The most distinctive residue of this site is a cysteine in an Asp-Cys-Ser stretch, expected to be the catalytic nucleophile of the target, a C40 family peptidase from Arthrobacter. The binder is an antibody Fv, a heavy-chain and a light-chain variable domain. Everything said here about structure or binding comes from a structure prediction model; none of it has been measured in a laboratory.

Target: MAAAVSYARARVGAPYFYQWGGNGPRGYDCSGLVQQAFASGGISLPRTASAQFYAAQSHVPLSQAQFGDLVFWGEGAGIWHVAIYVGNNTVVNALNPSQGILEVNLANMSGMGALNPLAARF

Starting binder: VH: QVQLVQSGAEVKKPGASVKVSCETSGYTFTRFPISWVRQAPGHGLEWMGWIRPLDGDTNYAQKLQGRVTMTTDTSTSTAYMELRSLRSDDTAVYYCARLVSIDMLLLYWGQGTLVTVSS VL: DIQMTQSPSSVSASVGDRVTITCRASQGILLDLAWFQHKPGKAPKLLIYAASYLDSGVPSRFSGSGSGTDFTLTISSLQPEDFATYYCQQGDSLLITFGQGTRLEIK

This is the structural model for those sequences.
Amino acid sequence: MAAAVSYARARVGAPYFYQWGGNGPRGYDCSGLVQQAFASGGISLPRTASAQFYAAQSHVPLSQAQFGDLVFWGEGAGIWHVAIYVGNNTVVNALNPSQGILEVNLANMSGMGALNPLAARF
Amino acid sequence: QVQLVQSGAEVKKPGASVKVSCETSGYTFTRFPISWVRQAPGHGLEWMGWIRPLDGDTNYAQKLQGRVTMTTDTSTSTAYMELRSLRSDDTAVYYCARLVSIDMLLLYWGQGTLVTVSS
Amino acid sequence: DIQMTQSPSSVSASVGDRVTITCRASQGILLDLAWFQHKPGKAPKLLIYAASYLDSGVPSRFSGSGSGTDFTLTISSLQPEDFATYYCQQGDSLLITFGQGTRLEIK
């Protein structure tokens, strides 16, 4: 978990950026960043966000999310965004082209639509 | 309720061009790529390419390079696919489909547009 | 490109039969596999995503399994509305590929 969060945090800001379809070395989309972050910690994840949700060994209520858990937007096949929980209601993620890769409090993401009620734990 | 509504059937002669529209609703148009898929009679599904509405970036199937152009109009939330230099083997039903962001999953589909190419 | 090979190309079956369709990827794709049902005159319909999870509203007689390179779609008790062509789609590559399709016909 710590290796994955460390990897993702090292991608915040220039020269790294959001790129749809990207999984490195500089441009990432949401699930591409997660895939590479977890690979740095020895965990192979699928490329797609929906598959990442279902690859987890356990799922917990979002209110019980812990450091290194994955947080999702949407449900089932409609899952469209994923982020790594870093504590204090905060995630690190590749968000969109204008905001790039950043840490952001979930309260500041309320305009993105419905959070999945479950976090994924590996 | 994500919807993709395509323009009507077209009949074209060889050598002509066709431009099929795909009007979207029920989501933020610039957030998700649009892919185009076709099916000729007696054949399976063939991916044609995708376009990213946010910046206009495209990726086309190699077989169609040079003949296809995909565009969008964000003011009307509409994607377009233009196929040029039509041949009879371009007769097919053409679908637009919305990808789930980074998932290469074609979750929502248009109703299809029949394009017939005949002399 | 990741090539997807389906087997069989067609199957003839009766209502109530159990049918199994396979899909093999040319390289490992973990769980990045979807199954679609396609009927003439209609758009393809998503059945299964992430290899084994049913889309909303899909009957429980459909199931998916597999990971890596080898995947299976199973219909446990065939119904009249299940006669269609079935496609797998890989989700691991930006160059989208489908299996060639499996046509399920009434016997």
């Amino acid at each position: 978990m710590a290796a994955a969060v460390s990897y993702a945090r090292a991608r915040v800001g220039a020269p790294y950026f959001y790129q749809w379809g990207g999984n490195g070395p500089r441009g990432y989309d949401c699930s591409g960043l997660v895939q590479q972050a977890f690979a740095s910690g020895g965990i192979s994840l699928p490329r797609t966000a929906s598959a990442q949700f279902y690859a987890a060994q356990s799922h917990v209520p979002l209110s019980q999310a812990q450091f290194g858990d994955l947080v999702f937007w949407g449900e089932g096949a409609g899952i469209w965004h994923v982020a790594i929980y870093v504590g204090n209601n905060t995630v690190v993620n590749a968000l969109n082209p204008s905001q790039g890769i950043l840490e952001v409090n979930l309260a500041n993401m309320s305009g993105m639509g419905a959070l999945n009620p479950l976090a994924a734990r590996f | 309720q994500v919807q993709l509504v395509q323009s009507g059937a077209e009949v074209k002669k060889p050598g002509a061009s066709v431009k099929v529209s795909c009007e979207t609703s029920g989501y933020t148009f610039t957030r998700f790529p649009i892919s185009w898929v076709r099916q000729a009679p007696g054949h399976g599904l063939e991916w044609m390419g995708w376009i990213r509405p946010l910046d206009g970036d495209t990726n086309y199937a190699q077989k169609l390079q040079g003949r296809v152009t995909m565009t969008t109009d964000t003011s009307t939330s509409t994607a377009y696919m233009e196929l040029r230099s039509l041949r009879s083997d371009d007769t097919a039903v053409y679908y637009c489909a919305r990808l789930v962001s980074i998932d290469m999953l074609l979750l929502y589909w248009g109703q299809g547009t029949l394009v017939t190419v005949s002399s | 490109d990741i090539q997807m090979t389906q087997s069989p190309s067609s199957v003839s079956a009766s209502v109530g039969d159990r049918v199994t369709i396979t899909c093999r990827a040319s390289q490992g794709i973990l769980l990045d596999l979807a199954w679609f049902q396609h009927k003439p005159g209609k758009a393809p319909k998503l059945l299964i995503y992430a290899a084994s999870y049913l889309d909303s509203g899909v009957p429980s007689r459909f199931s998916g399994s597999g990971s890596g390179t080898d995947f299976t779609l199973t219909i446990s008790s065939l119904q009249p509305e299940d006669f269609a062509t079935y496609y797998c789609q890989q989700g691991d590559s930006l160059l989208i590929t489908f299996g060639q399709g499996t046509r399920l016909e009434i016997k």

The cysteine is Cys30 of the target. Around it lie Trp20, Trp80, the loop from Ser44 to Thr48, and Tyr54. Binder residues are numbered sequentially along each chain, not by an antibody scheme. The starting binder has no confidently predicted placement on the target. Each mutant below is built on the incumbent, the best design so far, and is compared with it.

Q: Is tyrosine in place of heavy-chain Arg52, in CDR-H2, harmful or helpful to the complex with the target?

A: Helpful, by prediction, and this mutant becomes the incumbent. Arg52 has no confidently placed contacts to compare. Tyr52 packs against Trp20 and Pro97 of the target. An aromatic ring probably suits this nonpolar pair better than a charged chain does.

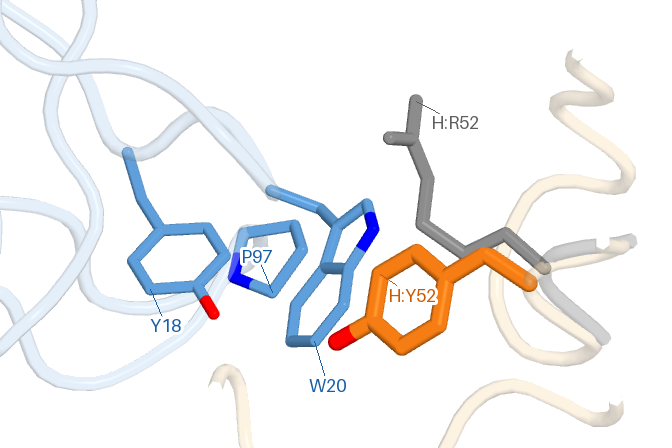
Tyrosine (orange) in place of heavy-chain Arg52 (gray), with target residues Tyr18, Trp20 and Pro97 in blue. The close-ups each come from a single predicted structure, whose polar contacts are dashed; the text follows the consensus of the predictions, so the two can differ.

Q: In what direction, if any, would methionine in place of heavy-chain Asp103 (CDR-H3), together with asparagine in place of light-chain Tyr49 (framework), move binding to the target?

A: Downward, by prediction, so the incumbent stays. In the incumbent, Asp103 packs on the target's Thr48 and Ala49, and its side chain hydrogen-bonds to the backbone of Ala49 and Ser50. Tyr49 packs on Tyr54, Gly76 and Ala77, with hydrogen bonds to Tyr54 and to the backbone of Ala77. The mutant has no confident placement, so neither new residue has contacts to report. Asparagine lacks tyrosine's large ring, which may matter, but the two replacements are not separated.

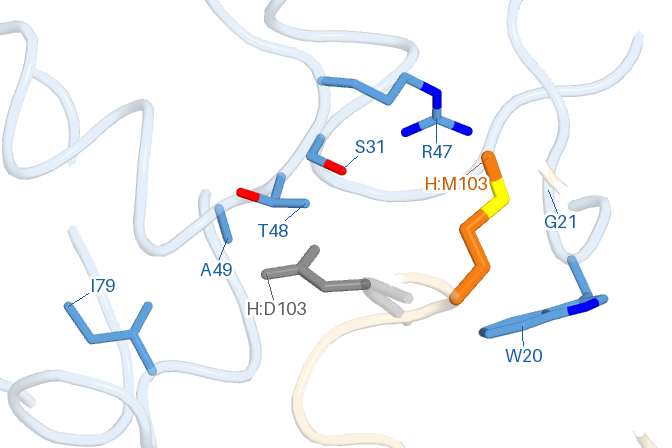
Methionine in place of heavy-chain Asp103, with target residues Trp20, Gly21, Ser31, Arg47, Thr48, Ala49 and Ile79.

Q: Describe the change in predicted affinity resulting from phenylalanine in place of heavy-chain Trp50 (CDR-H2) and phenylalanine in place of heavy-chain Leu107 (CDR-H3).

A: Predicted affinity holds roughly steady, and the incumbent is kept. Phe50 still packs on the target's Trp20, as Trp50 does, plausibly because it is still aromatic. Leu107 packs on Ala77, whereas Phe107 has no steady contact. Heavy-chain Phe32 also loses its packing on Trp80.

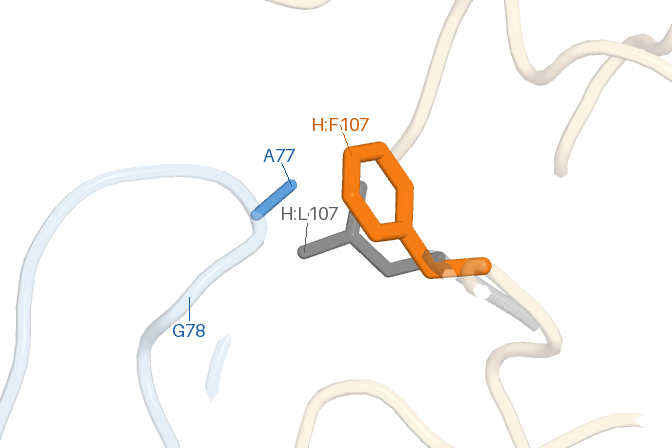
Phenylalanine in place of heavy-chain Leu107, with target residues Ala77 and Gly78.

Q: What happens to affinity for the target when glutamine in place of light-chain Leu30 (CDR-L1) and arginine in place of light-chain Tyr53 (CDR-L2) are introduced into the binder?

A: Affinity is predicted to rise, and both replacements are carried forward. Leu30 packs on the target's Leu45 and Pro46. Gln30 keeps that packing and adds hydrogen bonds to Ser44 and, through its side chain, to the backbone of Leu45. Arg53 packs on Tyr54, just as Tyr53 does. Glutamine's polar group allows bonds that leucine cannot make, but whether they account for the gain is unclear, since the pair is tested together.

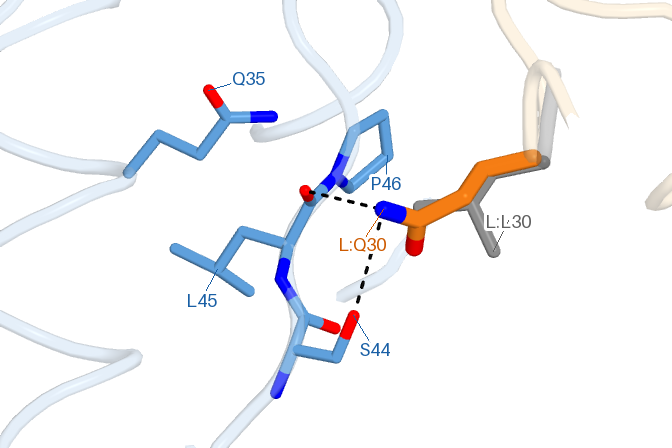
Glutamine in place of light-chain Leu30, with target residues Gln35, Ser44, Leu45 and Pro46.

Q: Is the pairing of threonine in place of heavy-chain Val100 with proline in place of heavy-chain Ile102, both in CDR-H3, harmful or helpful to the complex with the target?

A: Helpful, by prediction; the mutant becomes the incumbent. Thr100 packs on the target's Trp80, as Val100 does. Ile102 touches Cys30 alone, while Pro102 packs on Asp29, Cys30 and Ser31. Between them, heavy-chain Ser101 gains a hydrogen bond to Trp20. The broader contact around Cys30 may contribute, though neither replacement is tested alone here.

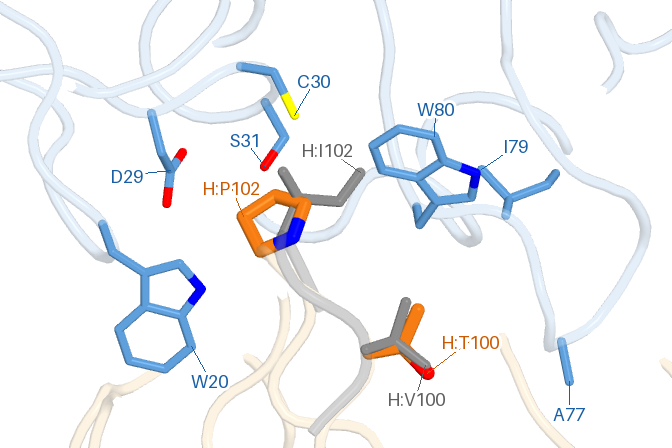
Threonine in place of heavy-chain Val100 and proline in place of heavy-chain Ile102, with target residues Trp20, Asp29, Cys30, Ser31, Ala77, Ile79 and Trp80.

Q: In what direction, if any, would histidine in place of heavy-chain Leu107 (CDR-H3) and arginine in place of light-chain Asp32 (CDR-L1) move binding to the target?

A: Downward, and by a large predicted margin; the incumbent stays. Leu107 packs on the target's Ala77. Asp32 packs on Pro46, Arg47 and Thr48, hydrogen-bonds to Thr48, and uses its side chain to bond the backbone of Arg47 and Thr48. With both replaced, no confident placement remains. Arginine is larger than aspartate and opposite in charge, so it is unlikely to reproduce those bonds, but the share owed to histidine is unknown.

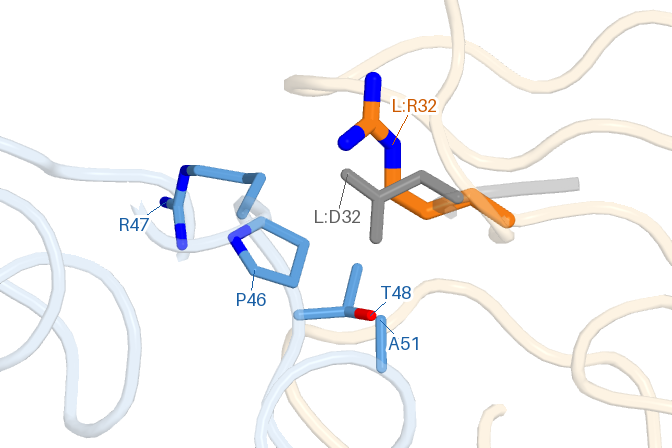
Arginine in place of light-chain Asp32, with target residues Pro46, Arg47, Thr48 and Ala51.

Q: Describe the change in predicted affinity resulting from lysine in place of light-chain Asp92, in CDR-L3.

A: Predicted affinity rises, and lysine is carried forward. Asp92 makes only slight contact with the target's Arg47; Lys92 packs on it. Light-chain Leu94 also gains packing on Trp20. Lysine's longer chain probably offers more to pack with. Charge alone would argue the other way, since lysine and Arg47 are both positive, so the contacts explain the gain only in part.

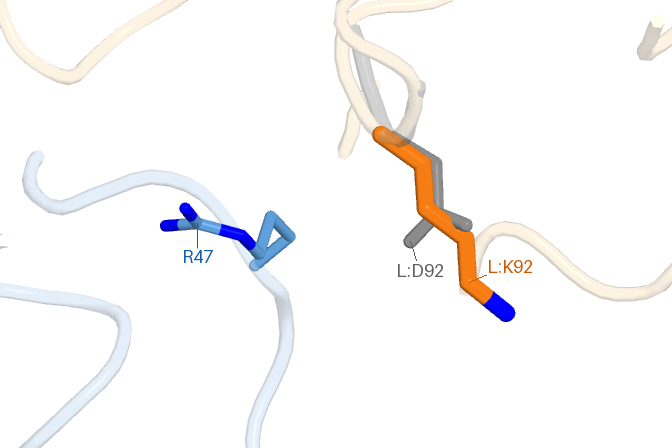
Lysine in place of light-chain Asp92, with target residue Arg47.

Q: What happens to affinity for the target when serine in place of heavy-chain Thr100 and alanine in place of heavy-chain Leu107, both in CDR-H3, are introduced into the binder?

A: Affinity is predicted to fall, and the incumbent stays. Thr100 packs on the target's Gly78 and Trp80; Ser100 gives up that packing for a side-chain hydrogen bond to the backbone of Ala77. Leu107 packs on Ala77, but Ala107 has no steady contact. Light-chain Leu94 loses Trp20 as well. Both new side chains are smaller, which probably leaves less surface to pack, though the pair hides which matters more.

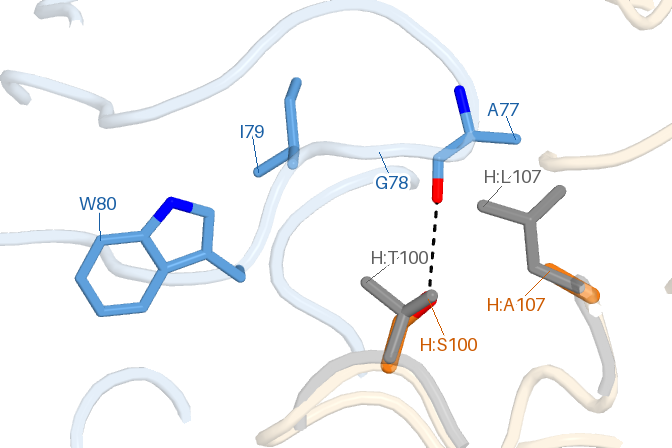
Serine in place of heavy-chain Thr100 and alanine in place of heavy-chain Leu107, with target residues Ala77, Gly78, Ile79 and Trp80.

Q: Is tyrosine in place of heavy-chain Trp50 (CDR-H2), combined with asparagine in place of light-chain Gly91 (CDR-L3), harmful or helpful to the complex with the target?

A: Harmful, by prediction; the incumbent is unchanged. Tyr50 still packs on the target's Trp20, as Trp50 does. Gly91 only grazes Arg47 and Thr48, while Asn91 packs on Thr48. Elsewhere, light-chain Leu31 gains Pro46, and Gln30 loses its side-chain bond to the backbone of Leu45. These mixed changes do not clearly explain the decline.

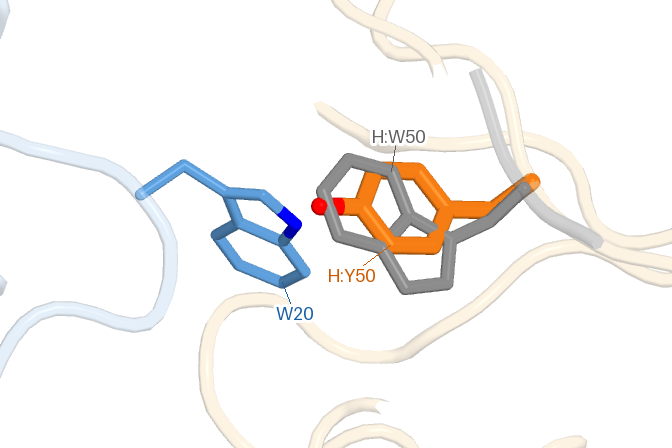
Tyrosine in place of heavy-chain Trp50, with target residue Trp20.

Q: In what direction, if any, would aspartate in place of heavy-chain Ser101 (CDR-H3) and leucine in place of light-chain Lys92 (CDR-L3) move binding to the target?

A: Downward, with a large predicted loss, so the incumbent stays. Ser101 packs on the target's Trp20 and hydrogen-bonds to it. Asp101 has only faint contacts, with Trp20, Ala49, Ser50, Ile79 and Trp80. Leu92 packs on Arg47, as Lys92 does. A larger, charged side chain may fit poorly at position 101, but the replacements are not tested apart.

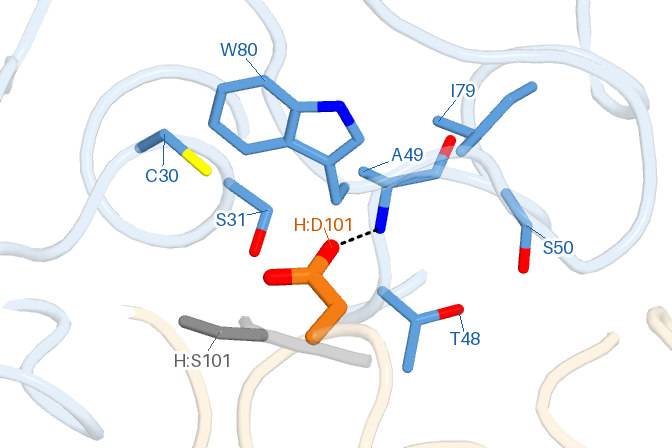
Aspartate in place of heavy-chain Ser101, with target residues Cys30, Ser31, Thr48, Ala49, Ser50, Ile79 and Trp80.

Q: Describe the change in predicted affinity resulting from leucine in place of heavy-chain Asp103 (CDR-H3) and leucine in place of light-chain Gln30 (CDR-L1).

A: Predicted affinity rises, and the mutant becomes the incumbent, with position 30 back to its original leucine. Asp103 packs on the target's Thr48 and Ala49 and hydrogen-bonds to Ser50 and to the backbone of Ala49 and Ser50. Leu103 packs instead on Gly21 and Arg47. Leu30 packs on Ser44, Leu45 and Pro46 but gives up glutamine's bond to the backbone of Leu45. Light-chain Leu31 gains Pro46, while heavy-chain Met104 and light-chain Leu94 lose Trp20. With several bonds gone, the contacts do not explain the gain.

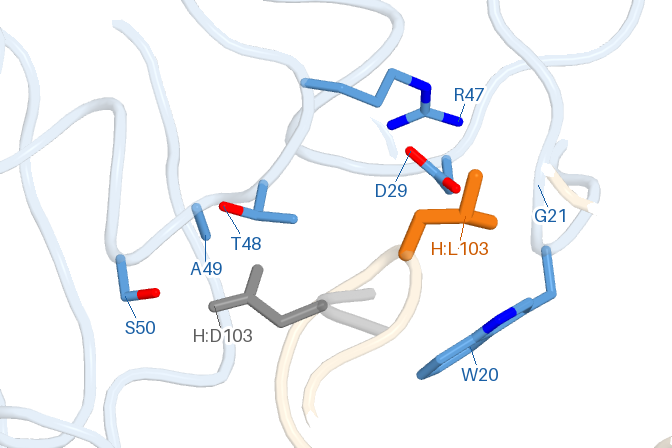
Leucine in place of heavy-chain Asp103, with target residues Trp20, Gly21, Asp29, Arg47, Thr48, Ala49 and Ser50.

Q: What happens to affinity for the target when alanine in place of heavy-chain Pro33 (CDR-H1) and glutamate in place of heavy-chain Asp57 (CDR-H2) are introduced into the binder?

A: Affinity is predicted to fall, and the incumbent stays. Ala33 packs on the target's Trp20, as Pro33 does. Asp57 has no steady contact, and Glu57 only grazes Gln19 and Trp20. Heavy-chain Leu103 even gains packing on Trp20. Nothing in these contacts accounts for the decline.

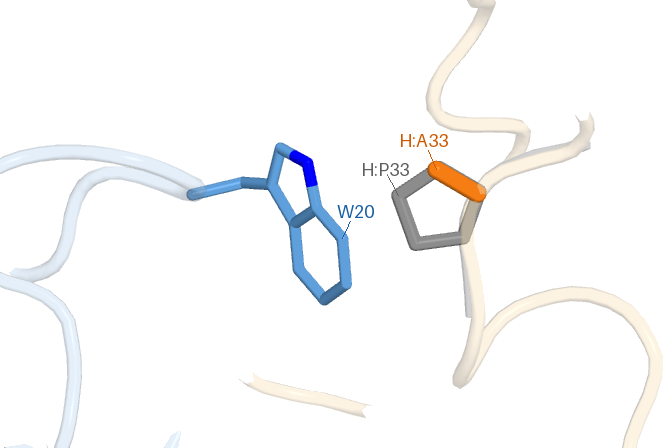
Alanine in place of heavy-chain Pro33, with target residue Trp20.

Q: Is serine in place of heavy-chain Leu103 (CDR-H3), together with glutamine in place of light-chain Leu30 (CDR-L1), harmful or helpful to the complex with the target?

A: Neither; the prediction is roughly neutral, and the incumbent is kept. Leu103 packs on the target's Gly21 and Arg47, Ser103 on Thr48. Gln30 keeps the packing on Leu45 and Pro46 and regains bonds to Ser44 and the backbone of Leu45. Heavy-chain Thr100 gains Trp80 and Ser101 gains Trp20, while light-chain Leu31 loses Pro46. Gains and losses may simply offset each other.

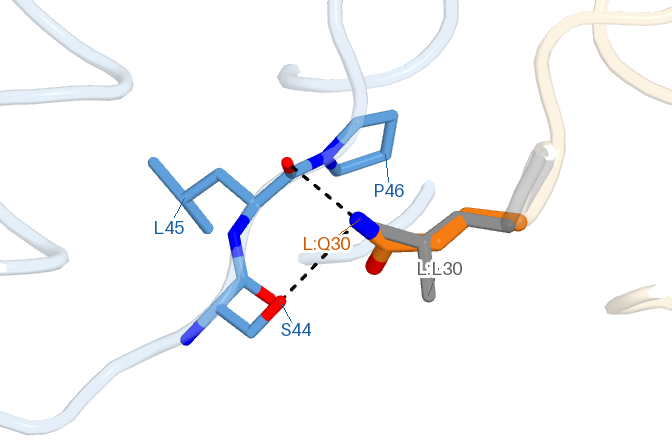
Glutamine in place of light-chain Leu30, with target residues Ser44, Leu45 and Pro46.

Q: In what direction, if any, would tyrosine in place of heavy-chain Arg31 (CDR-H1) and isoleucine in place of light-chain Leu30 (CDR-L1) move binding to the target?

A: Downward, by prediction; the incumbent stays. Arg31 packs on the target's Trp80, but Tyr31 makes only slight contact with Trp20. Ile30 packs on Ser44, Leu45 and Pro46, exactly as Leu30 does, though neighboring light-chain Leu31 loses Pro46. The lost Trp80 contact may weigh most, but the pair leaves this unsettled.

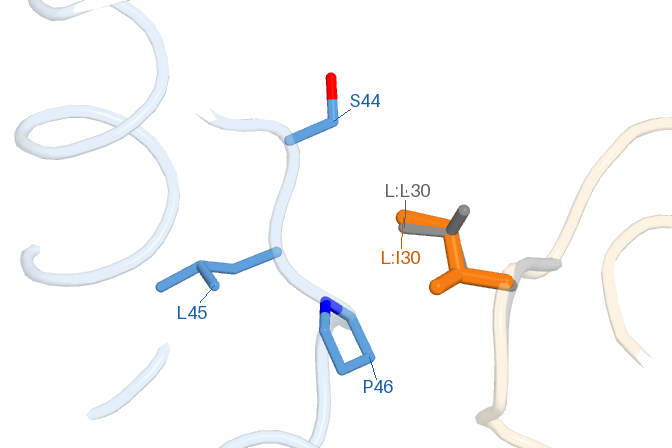
Isoleucine in place of light-chain Leu30, with target residues Ser44, Leu45 and Pro46.

Q: Describe the change in predicted affinity resulting from serine in place of heavy-chain Pro102, in CDR-H3.

A: Predicted affinity falls, and proline is kept. Pro102 packs on the target's Trp20, Asp29 and Cys30, and its backbone hydrogen-bonds to Ser31 and to the backbone of Ala49. Ser102 packs only on Ala49. Heavy-chain Thr100 also loses Gly78, and light-chain Ala50 loses Tyr54. Serine is smaller and more polar, so it probably offers too little nonpolar surface here.

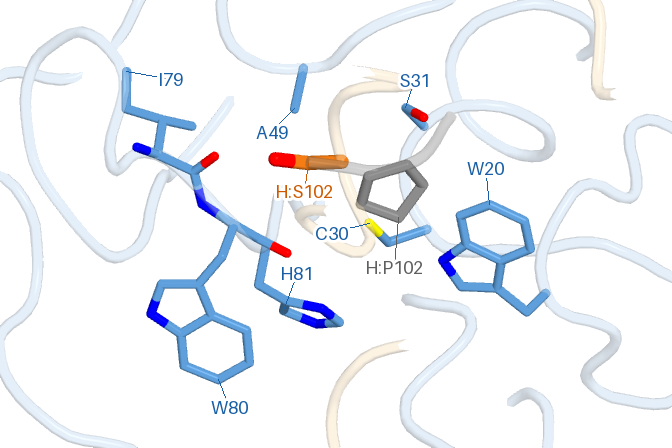
Serine in place of heavy-chain Pro102, with target residues Trp20, Cys30, Ser31, Ala49, Ile79, Trp80 and His81.

Q: What happens to affinity for the target when aspartate in place of light-chain Gly91, in CDR-L3, is introduced into the binder?

A: Affinity is predicted to fall, and the incumbent stays. Gly91 only grazes the target's Arg47 and Thr48, whereas Asp91 packs on Thr48. The added contact brings no benefit, and the contacts do not say why; crowding by a side chain where glycine has none is one possibility.

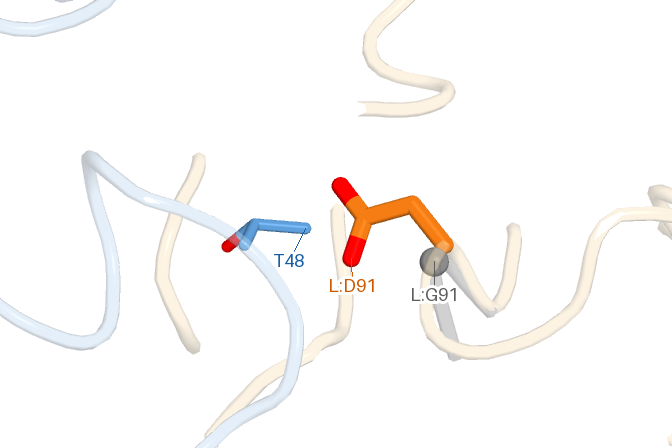
Aspartate in place of light-chain Gly91, with target residue Thr48.

The overall best is therefore the mutant that brings in heavy-chain Leu103 and restores light-chain Leu30. It is predicted to be far better than the starting binder, and its placement on the target is confident.

Final binder: VH: QVQLVQSGAEVKKPGASVKVSCETSGYTFTRFPISWVRQAPGHGLEWMGWIYPLDGDTNYAQKLQGRVTMTTDTSTSTAYMELRSLRSDDTAVYYCARLTSPLMLLLYWGQGTLVTVSS VL: DIQMTQSPSSVSASVGDRVTITCRASQGILLDLAWFQHKPGKAPKLLIYAASRLDSGVPSRFSGSGSGTDFTLTISSLQPEDFATYYCQQGKSLLITFGQGTRLEIK

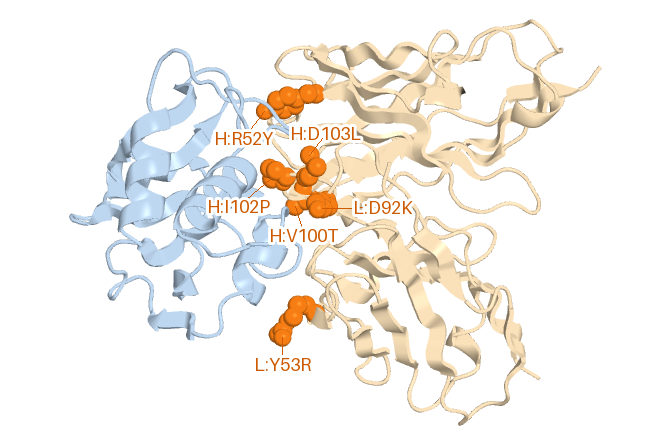
The whole final complex, with the target in pale blue, the binder in pale orange, and side chains that differ from the start as orange spheres.

What does this target want from a binder? The predictions favor nonpolar and aromatic side chains around the target's Trp20: heavy-chain Pro33, Trp50, Tyr52, Leu99 and Pro102 all pack there. Tyrosine at 52 and proline at 102 have the clearest support, since each beats an alternative in a single replacement. At heavy-chain 101, a small serine looks safer than a charged aspartate, though that evidence comes from a pair.

On the light chain, Asp32 and Tyr49 combine packing with hydrogen bonds to the target's Arg47–Thr48 stretch and to Tyr54 and Ala77. Keeping both is prudent, although each is replaced only alongside another residue. Lysine is favored over aspartate at 92, and glycine at 91, where aspartate alone and asparagine in a pair both do worse. Light-chain 30 accepts leucine or glutamine, and heavy-chain 103 leucine or serine, with little predicted difference when both are switched together. At heavy-chain 107, leucine remains the sensible choice: no replacement there improves the prediction, though none is tested alone.

The predictions advise against trimming the nonpolar contacts near Cys30, and against counting hydrogen bonds or contacts as a substitute for the overall result.